# Fitting an antibody to a nuclear transport factor 2 family protein

The surface covered by this antibody Fv spanned helices, loops and strands, mixing hydrophobic side chains and exposed backbone with acidic residues and lysines. It belonged to a nuclear transport factor 2 family protein from Planococcus. Every structure and binding verdict here came from computation, with nothing measured.

Target sequence: MANVNSEKFFKEMNVAFVIGDLDFIEKHIADDVVWKMEGEETIEGKQQFLDYVGSMDSDHDVKVTIDHVRSDGLHATVTGKMTIDDKKGLVKSYSYQDIYEMDREEAGKIVSLTSTTQEES

Starting Fv: VH: QVQLVQSGAEVKKPGSSVKVSCKASGGTSSSFLFSWVRQAPGQGLEYLGYIISEFGSTNYNEKFKGRVTITADKSTSTAYMELSSLRSEDTAVYYCARVDLSDYLMGNLKEVWGQGTMVTVSS VL: DVVMTQSPLSLPVTLGQPASISCRSSQSRNAILLKNYLNWFQQRPGQSPRRLIYKASNRDSGVPDRFSGSGSGTDFTLKISRVEAEDVGVYYCMQHFRHPHTFGQGTKLEIK

Computed backbone of the complex, before any changes:
């Protein structure tokens, strides 16, 4: 069953990605965290994870919405939509799914994040 | 056309507390980040902390930990900042700023500032 | 805390002439990322701060193109290509890379 506080945490983590709150992210990811992104190189380790988040594209406007969050405490799925505006007239839309794995059911750290995206027509 | 309206100026004695409000009008989102910043007379800007209204989650500048409390009321689109154990050096204009998280969660998030609230601490 | 150091602190400028304000961060670790967390604000006399530049070089909505930001690593610059009377005020750089978010000391721009 989804836990409201667990769902709240993953919504907060999503906001941290959006606003680039690296201190919040660092606090809640494991030292040996792995970020798997379909079609891209896997990011391994806390520092590489933080480097990637902090280097996200500054030349585009990205709108991210959440459609669904489900959590059982150890695993969570976040799905939603993403729109990328290159500020030159090209706007592309994607659907995304983020799958989280935690090291424990409460007050845990993220050990794995798997992200997939699919361009929408 | 979001506007932030803050509560009026206050004069307080040392050792007391002040609670400043910041009400947002306009827009349709219920997910906001409210930040508080202060400016002592003739001085620069100093960050106090923020709240994410949807979750009640806060982050405080450690300089003020234990004295500052930031809260929000989603039903009235209002954020509050309370500073306790006031000292003369807390005399400042207190500003709120707001970012709408619901439509632009990444990239260029629009930022709106309140008019400021003067808090004077004197005996 | 990350210290943001601005120079100069006082900047008298003749109308129509350029102005340049520098901002340096004490943040050394991961400084290549800092540009994505570097904002510039303008505060006109008696008014609230207004964001001018975000992510070091992107102008906020409604900001005249005579304002530009640049920089990388720990060093950033705000330039005004041709100063106008309405540009009088105090300018702040601000980082939101690390908590607490911190502002520079401010640079007071005046018309001489």
């Amino acid at each position: 069953m989804a836990n409201v506080n667990s769902e709240k945490f993953f919504k907060e983590m999503n906001v941290a990605f959006v606003i680039g709150d690296l201190d919040f992210i660092e606090k809640h990811i494991a030292d040996d965290v792995v970020w798997k992104m379909e079609g891209e190189e896997t990011i391994e380790g806390k520092q590489q994870f933080l480097d990637y988040v902090g280097s996200m594209d500054s030349d585009h406007d990205v709108k991210v919405t959440i459609d669904h969050v489900r959590s059982d405490g150890l695993h969570a799925t976040v799905t939603g939509k993403m729109t990328i505006d290159d500020k030159k007239g090209l706007v592309k839309s994607y659907s995304y799914q983020d799958i989280y794995e935690m090291d424990r059911e409460e007050a845990g750290k993220i050990v794995s994040l798997t992200s997939t995206t699919q361009e929408e027509s | 056309q979001v506007q932030l309206v803050q509560s009026g100026a206050e004069v307080k004695k040392p050792g007391s507390s002040v609670k400043v409000s910041c009400k947002a009008s306009g827009g349709t989102s219920s997910s906001f980040l409210f930040s508080w910043v202060r400016q002592a007379p003739g001085q620069g800007l100093e960050y106090l902390g923020y709240i994410i209204s949807e979750f009640g989650s806060t982050n405080y500048n450690e300089k003020f930990k234990g004295r500052v409390t930031i809260t929000a009321d989603k039903s009235t689109s209002t954020a509050y900042m309370e500073l306790s154990s006031l000292r003369s050096e807390d005399t400042a204009v207190y500003y709120c700023a707001r970012v709408d998280l619901s439509d632009y969660l990444m990239g260029n998030l629009k930022e709106v500032w309140g008019q400021g609230t003067m808090v004077t601490v004197s005996s | 805390d990350v210290v943001m150091t601005q120079s100069p602190l006082s900047l008298p400028v003749t109308l129509g002439q350029p102005a340049s304000i520098s901002c340096r961060s004490s943040q050394s670790r991961n400084a290549i990322l800092l540009k994505n967390y570097l904002n510039w604000f303008q505060q006109r006399p008696g008014q609230s701060p207004r964001r001018l530049i975000y992510k070091a070089s992107n102008r906020d909505s409604g900001v005249p193109d005579r304002f530009s930001g640049s920089g990388s690593g720990t060093d950033f610059t705000l330039k005004i290509s041709r100063v106008e009377a309405e540009d009088v005020g105090v300018y702040y750089c601000m980082q939101h890379f690390r908590h607490p978010h911190t502002f520079g000391q401010g640079t007071k721009l005046e018309i001489k």

Numbering runs sequentially along each chain. Binder residues carry VH or VL, and unprefixed residues belong to the target. Each mutant was built on and compared with the current lead, the best design up to that point.

## VH L101D + VH L105K

Once VH L101D + VH L105K was in the sequence, predicted affinity was lower, and the starting design stayed. In CDR-H3, VH L101 had rested against V15, while VH L105 grazed V18 and V62. The mutant could not be placed reliably, leaving its contacts unknown. Charges probably suited this hydrophobic patch poorly, though neither replacement was tested alone.

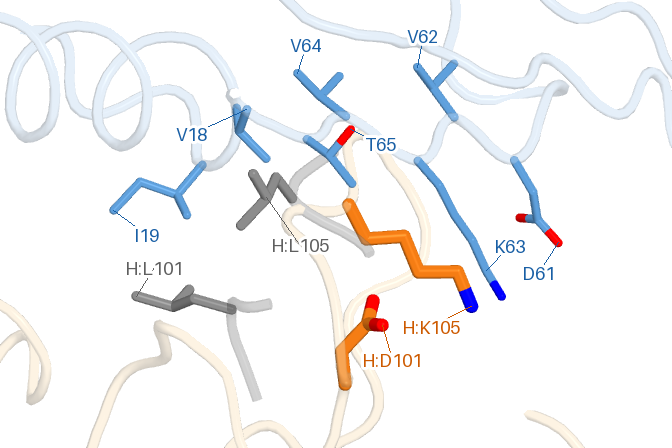
VH L101D + VH L105K near V18, I19 and V62, with old side chains gray, new ones orange and target residues blue. Each close-up shows one of several predicted models, with close polar atoms joined by dashes; the discussion ignores those that don't recur across predictions.

## VH E111A + VL F97L

The VH E111A + VL F97L mutant was predicted to bind better and became the current lead. VH position 111 made no stable target contact either way, and leucine at VL 97 lay against L22 as phenylalanine had. Elsewhere, VH L109 settled onto I19. That added hydrophobic contact may have helped, but the credit could not be divided between the replacements.

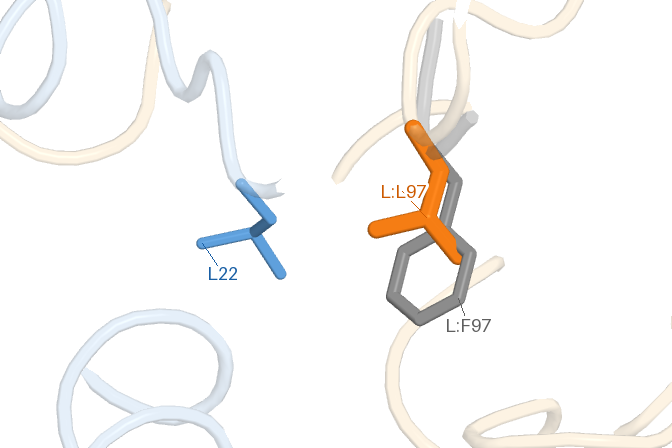
VL F97L beside target L22.

## VL N36R

When VL N36R was applied, modelled binding stayed about flat, and the replacement was not kept. This CDR-L1 position traded a hydrogen bond to the G54 backbone for one to the V53 backbone. Packing gains and losses elsewhere may have cancelled out.

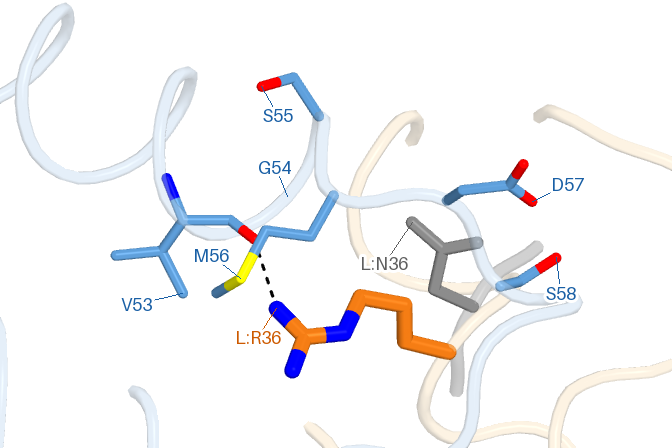
VL N36R with the target stretch from V53 to S58.

## VL H96R

Following VL H96R, predicted affinity increased, and the mutant became the current lead. The CDR-L3 histidine had only brushed I19 and G20, whereas arginine hydrogen-bonded to the I19 backbone. Its longer reach to a carbonyl plausibly outweighed the loss of a salt bridge between VL R98 and E26.

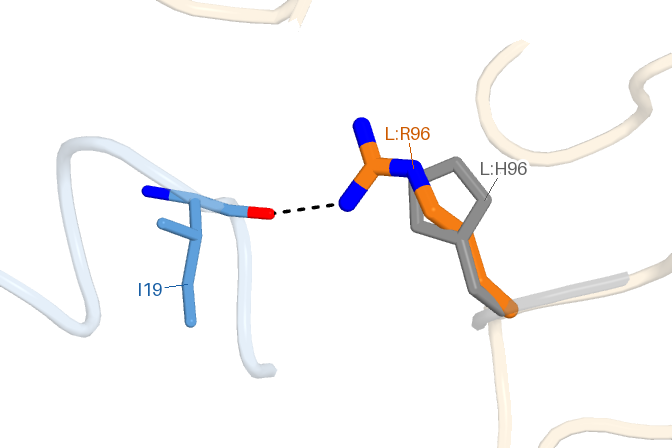
VL H96R beside target I19.

## VH S57K

With VH S57K in place, computed affinity was lower, so serine stayed. It had sat against E12 and hydrogen-bonded to it. Lysine instead formed a salt bridge with D21 and leaned on F24, while nearby VH F55 lost its backbone hydrogen bond to K8. The new charge pair apparently could not repay the disruption in CDR-H2.

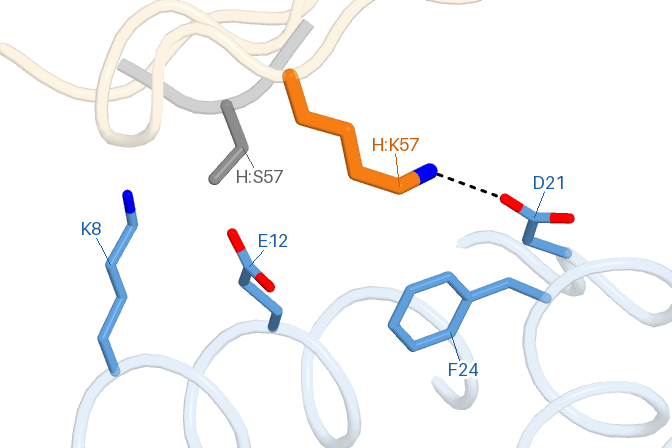
VH S57K among target K8, E12, D21 and F24.

## VH I52W + VL Y37N

The VH I52W + VL Y37N mutant was predicted to bind far worse and was dropped. Tryptophan extended the isoleucine's V15 contact to E12 and I19. However, VL Y37 had hydrogen-bonded to the G20 backbone and nestled against G20, L22 and G54, while asparagine scarcely reached G20. Losing the tyrosine seemed the likelier cause, although the bulky tryptophan could have contributed.

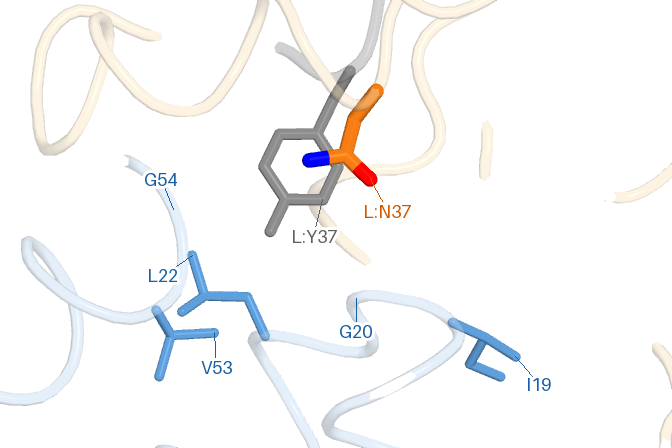
VL Y37N with target G20, L22 and G54.

## VH S57Y

When VH S57Y was introduced, predicted binding went down, and the current lead stood. Tyrosine lay against F24 but gave up the serine's hold on E12. Two chemically different large residues had now done so, suggesting that this spot suited a small hydrogen-bonding side chain.

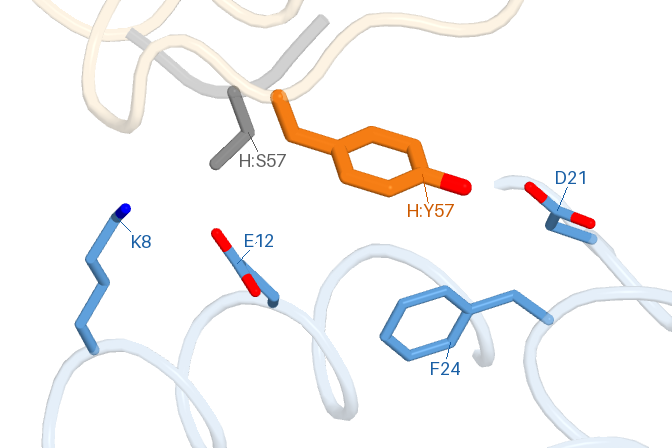
VH S57Y among target K8, E12, D21 and F24.

## VL H99R

After VL H99R, modelled affinity decreased, so histidine was retained. Arginine replaced packing against D21 with a salt bridge and kept the backbone hydrogen bond to D23. Despite further polar contacts elsewhere, VL Y37 lost its bond to the G20 backbone, a possible cost of accommodating the longer side chain.

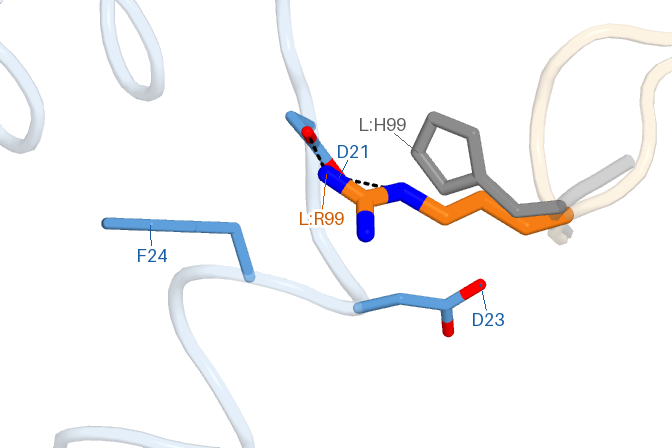
VL H99R near target D21, D23 and F24.

## VL N36R alongside VL R96

Once VL N36R was added to the current lead, now carrying VL R96, predicted affinity was far lower, and asparagine stayed. Arginine preserved the G54 backbone bond and also touched S55 and D57, while VH L101 left V15. Those contacts did not explain so large a drop. The same replacement had been neutral earlier, so its effect appeared to depend on background.

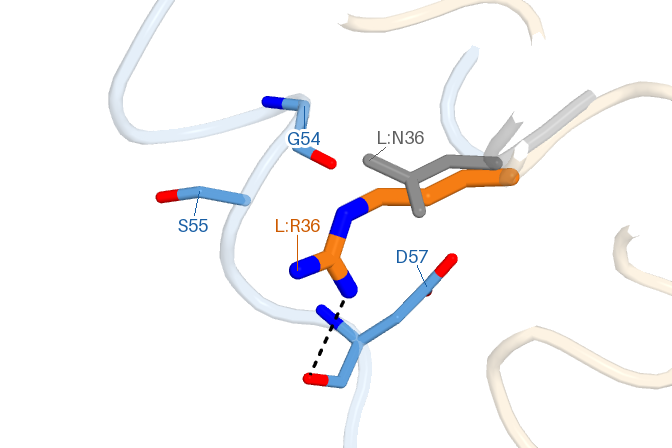
VL N36R with target G54, S55 and D57.

## VL R29Q

The VL R29Q mutant was expected to bind about as well as the current lead and was not adopted. Arginine had only skimmed E26, and glutamine found no lasting partner, so little seemed at stake. VH L101 left V15 here too, suggesting that this contact alone decided little.

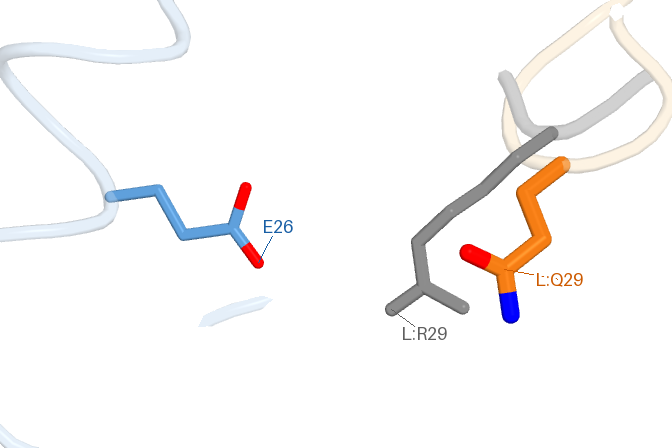
VL R29Q near target E26.

## VH L109F + VL N36R

When VH L109F + VL N36R was applied, computed binding fell steeply, and both were discarded. Phenylalanine added V18 to the leucine's I19 contact. Arginine kept the G54 backbone bond and pressed against G54 and S55, while VL Y37 lost its G54 packing. VL N36R alone had done similar damage on this background, so the phenylalanine's effect remained unclear.

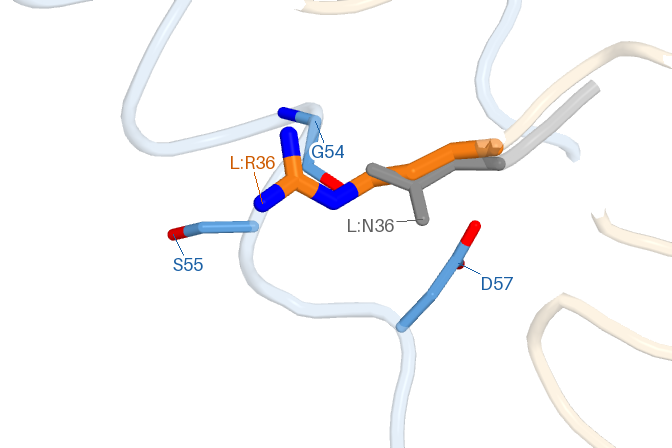
VL N36R in the double mutant, with target G54, S55 and D57.

## VH D103Y

Following VH D103Y, predicted affinity was roughly maintained, leaving the current lead in place. A salt bridge to K63 gave way to a glancing contact with V62, and VH M106 lost its packing and backbone pairing with V62. The contacts did not reveal why these losses cost so little.

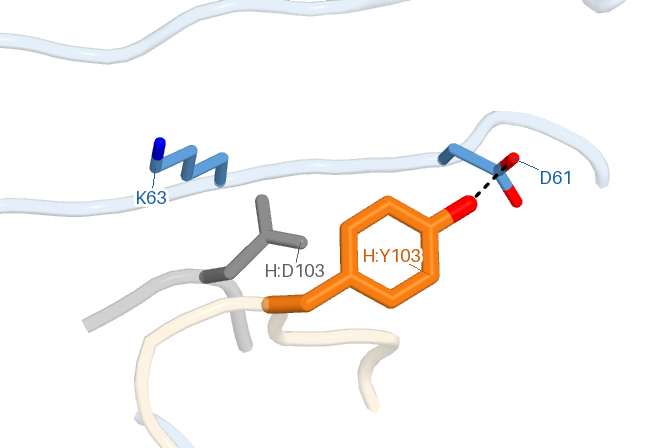
VH D103Y near target D61 and K63.

## VH F55H + VL R98H

With VH F55H + VL R98H in the sequence, predicted affinity was higher, and both were carried forward. VH H55 still lay against K8, K11 and E12, but without the phenylalanine's V15 contact or backbone bond to K8. VL H98 hardly met D23, where arginine had made a salt bridge. Meanwhile, VH Y104 moved from V18 to D61 and V62, and VH L105 gained V18. That repacking may have helped, but neither replacement was isolated.

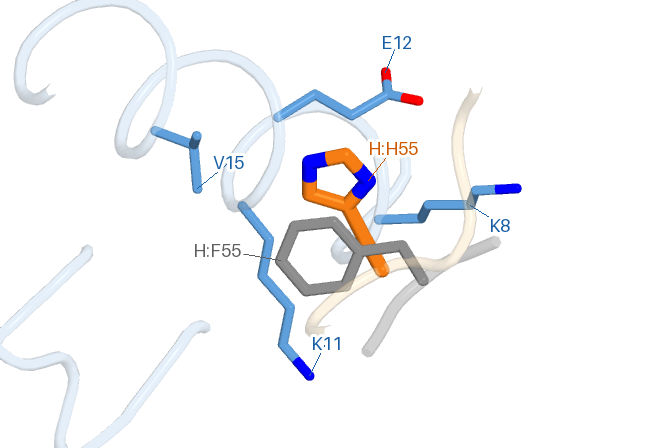
VH F55H with target K8, K11, E12 and V15.

## VL I32H

The VL I32H mutant was modelled to bind better and became the current lead. Isoleucine had made no consistent target contact, whereas histidine rested against D51 and hydrogen-bonded to it. A polar ring facing a carboxylate apparently put an idle CDR-L1 position to work.

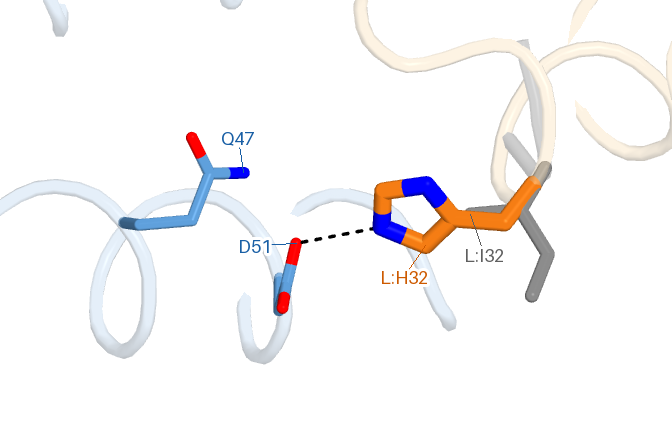
VL I32H near target Q47 and D51.

## The resulting design and what the target favored

The best design combined VH F55H + VH E111A + VL I32H + VL H96R + VL F97L + VL R98H. It was predicted to bind far better than the start, with a confidently modelled interface.

Final Fv: VH: QVQLVQSGAEVKKPGSSVKVSCKASGGTSSSFLFSWVRQAPGQGLEYLGYIISEHGSTNYNEKFKGRVTITADKSTSTAYMELSSLRSEDTAVYYCARVDLSDYLMGNLKAVWGQGTMVTVSS VL: DVVMTQSPLSLPVTLGQPASISCRSSQSRNAHLLKNYLNWFQQRPGQSPRRLIYKASNRDSGVPDRFSGSGSGTDFTLKISRVEAEDVGVYYCMQRLHHPHTFGQGTKLEIK

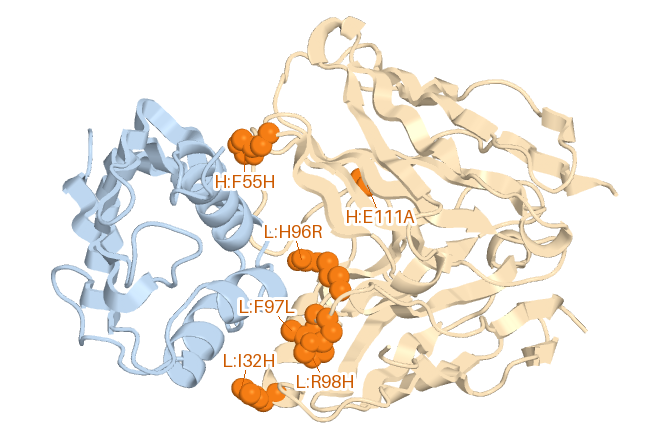
The whole final complex, with the target pale blue, the binder pale orange and side chains that differ from the start as orange spheres.

The predictions favored hydrophobic side chains over hydrophobic ground: VH I52 on V15, VH L109 on I19, VH M106 on V62 and VL L97 on L22, with aromatic VH Y104 across the strands. Exposed target backbone suited hydrogen-bond donors of matching reach, namely VL R96 at I19, VL Y37 at G20 and VL N36 at G54. Acidic residues mostly suited hydroxyls and histidines: VH S57 and VH H55 at E12, VH Y50 and VL H99 at D21, VL H98 at D23 and VL H32 at D51.

They disfavored large residues at VH 57, arginine at VL 99, and arginine at VL 36 alongside VL R96. Paired charges at VH 101 and VH 105 also fared poorly, as did VH I52W + VL Y37N. On this modelled surface, well-placed hydrogen bonds and snug packing were better bets than extra salt bridges.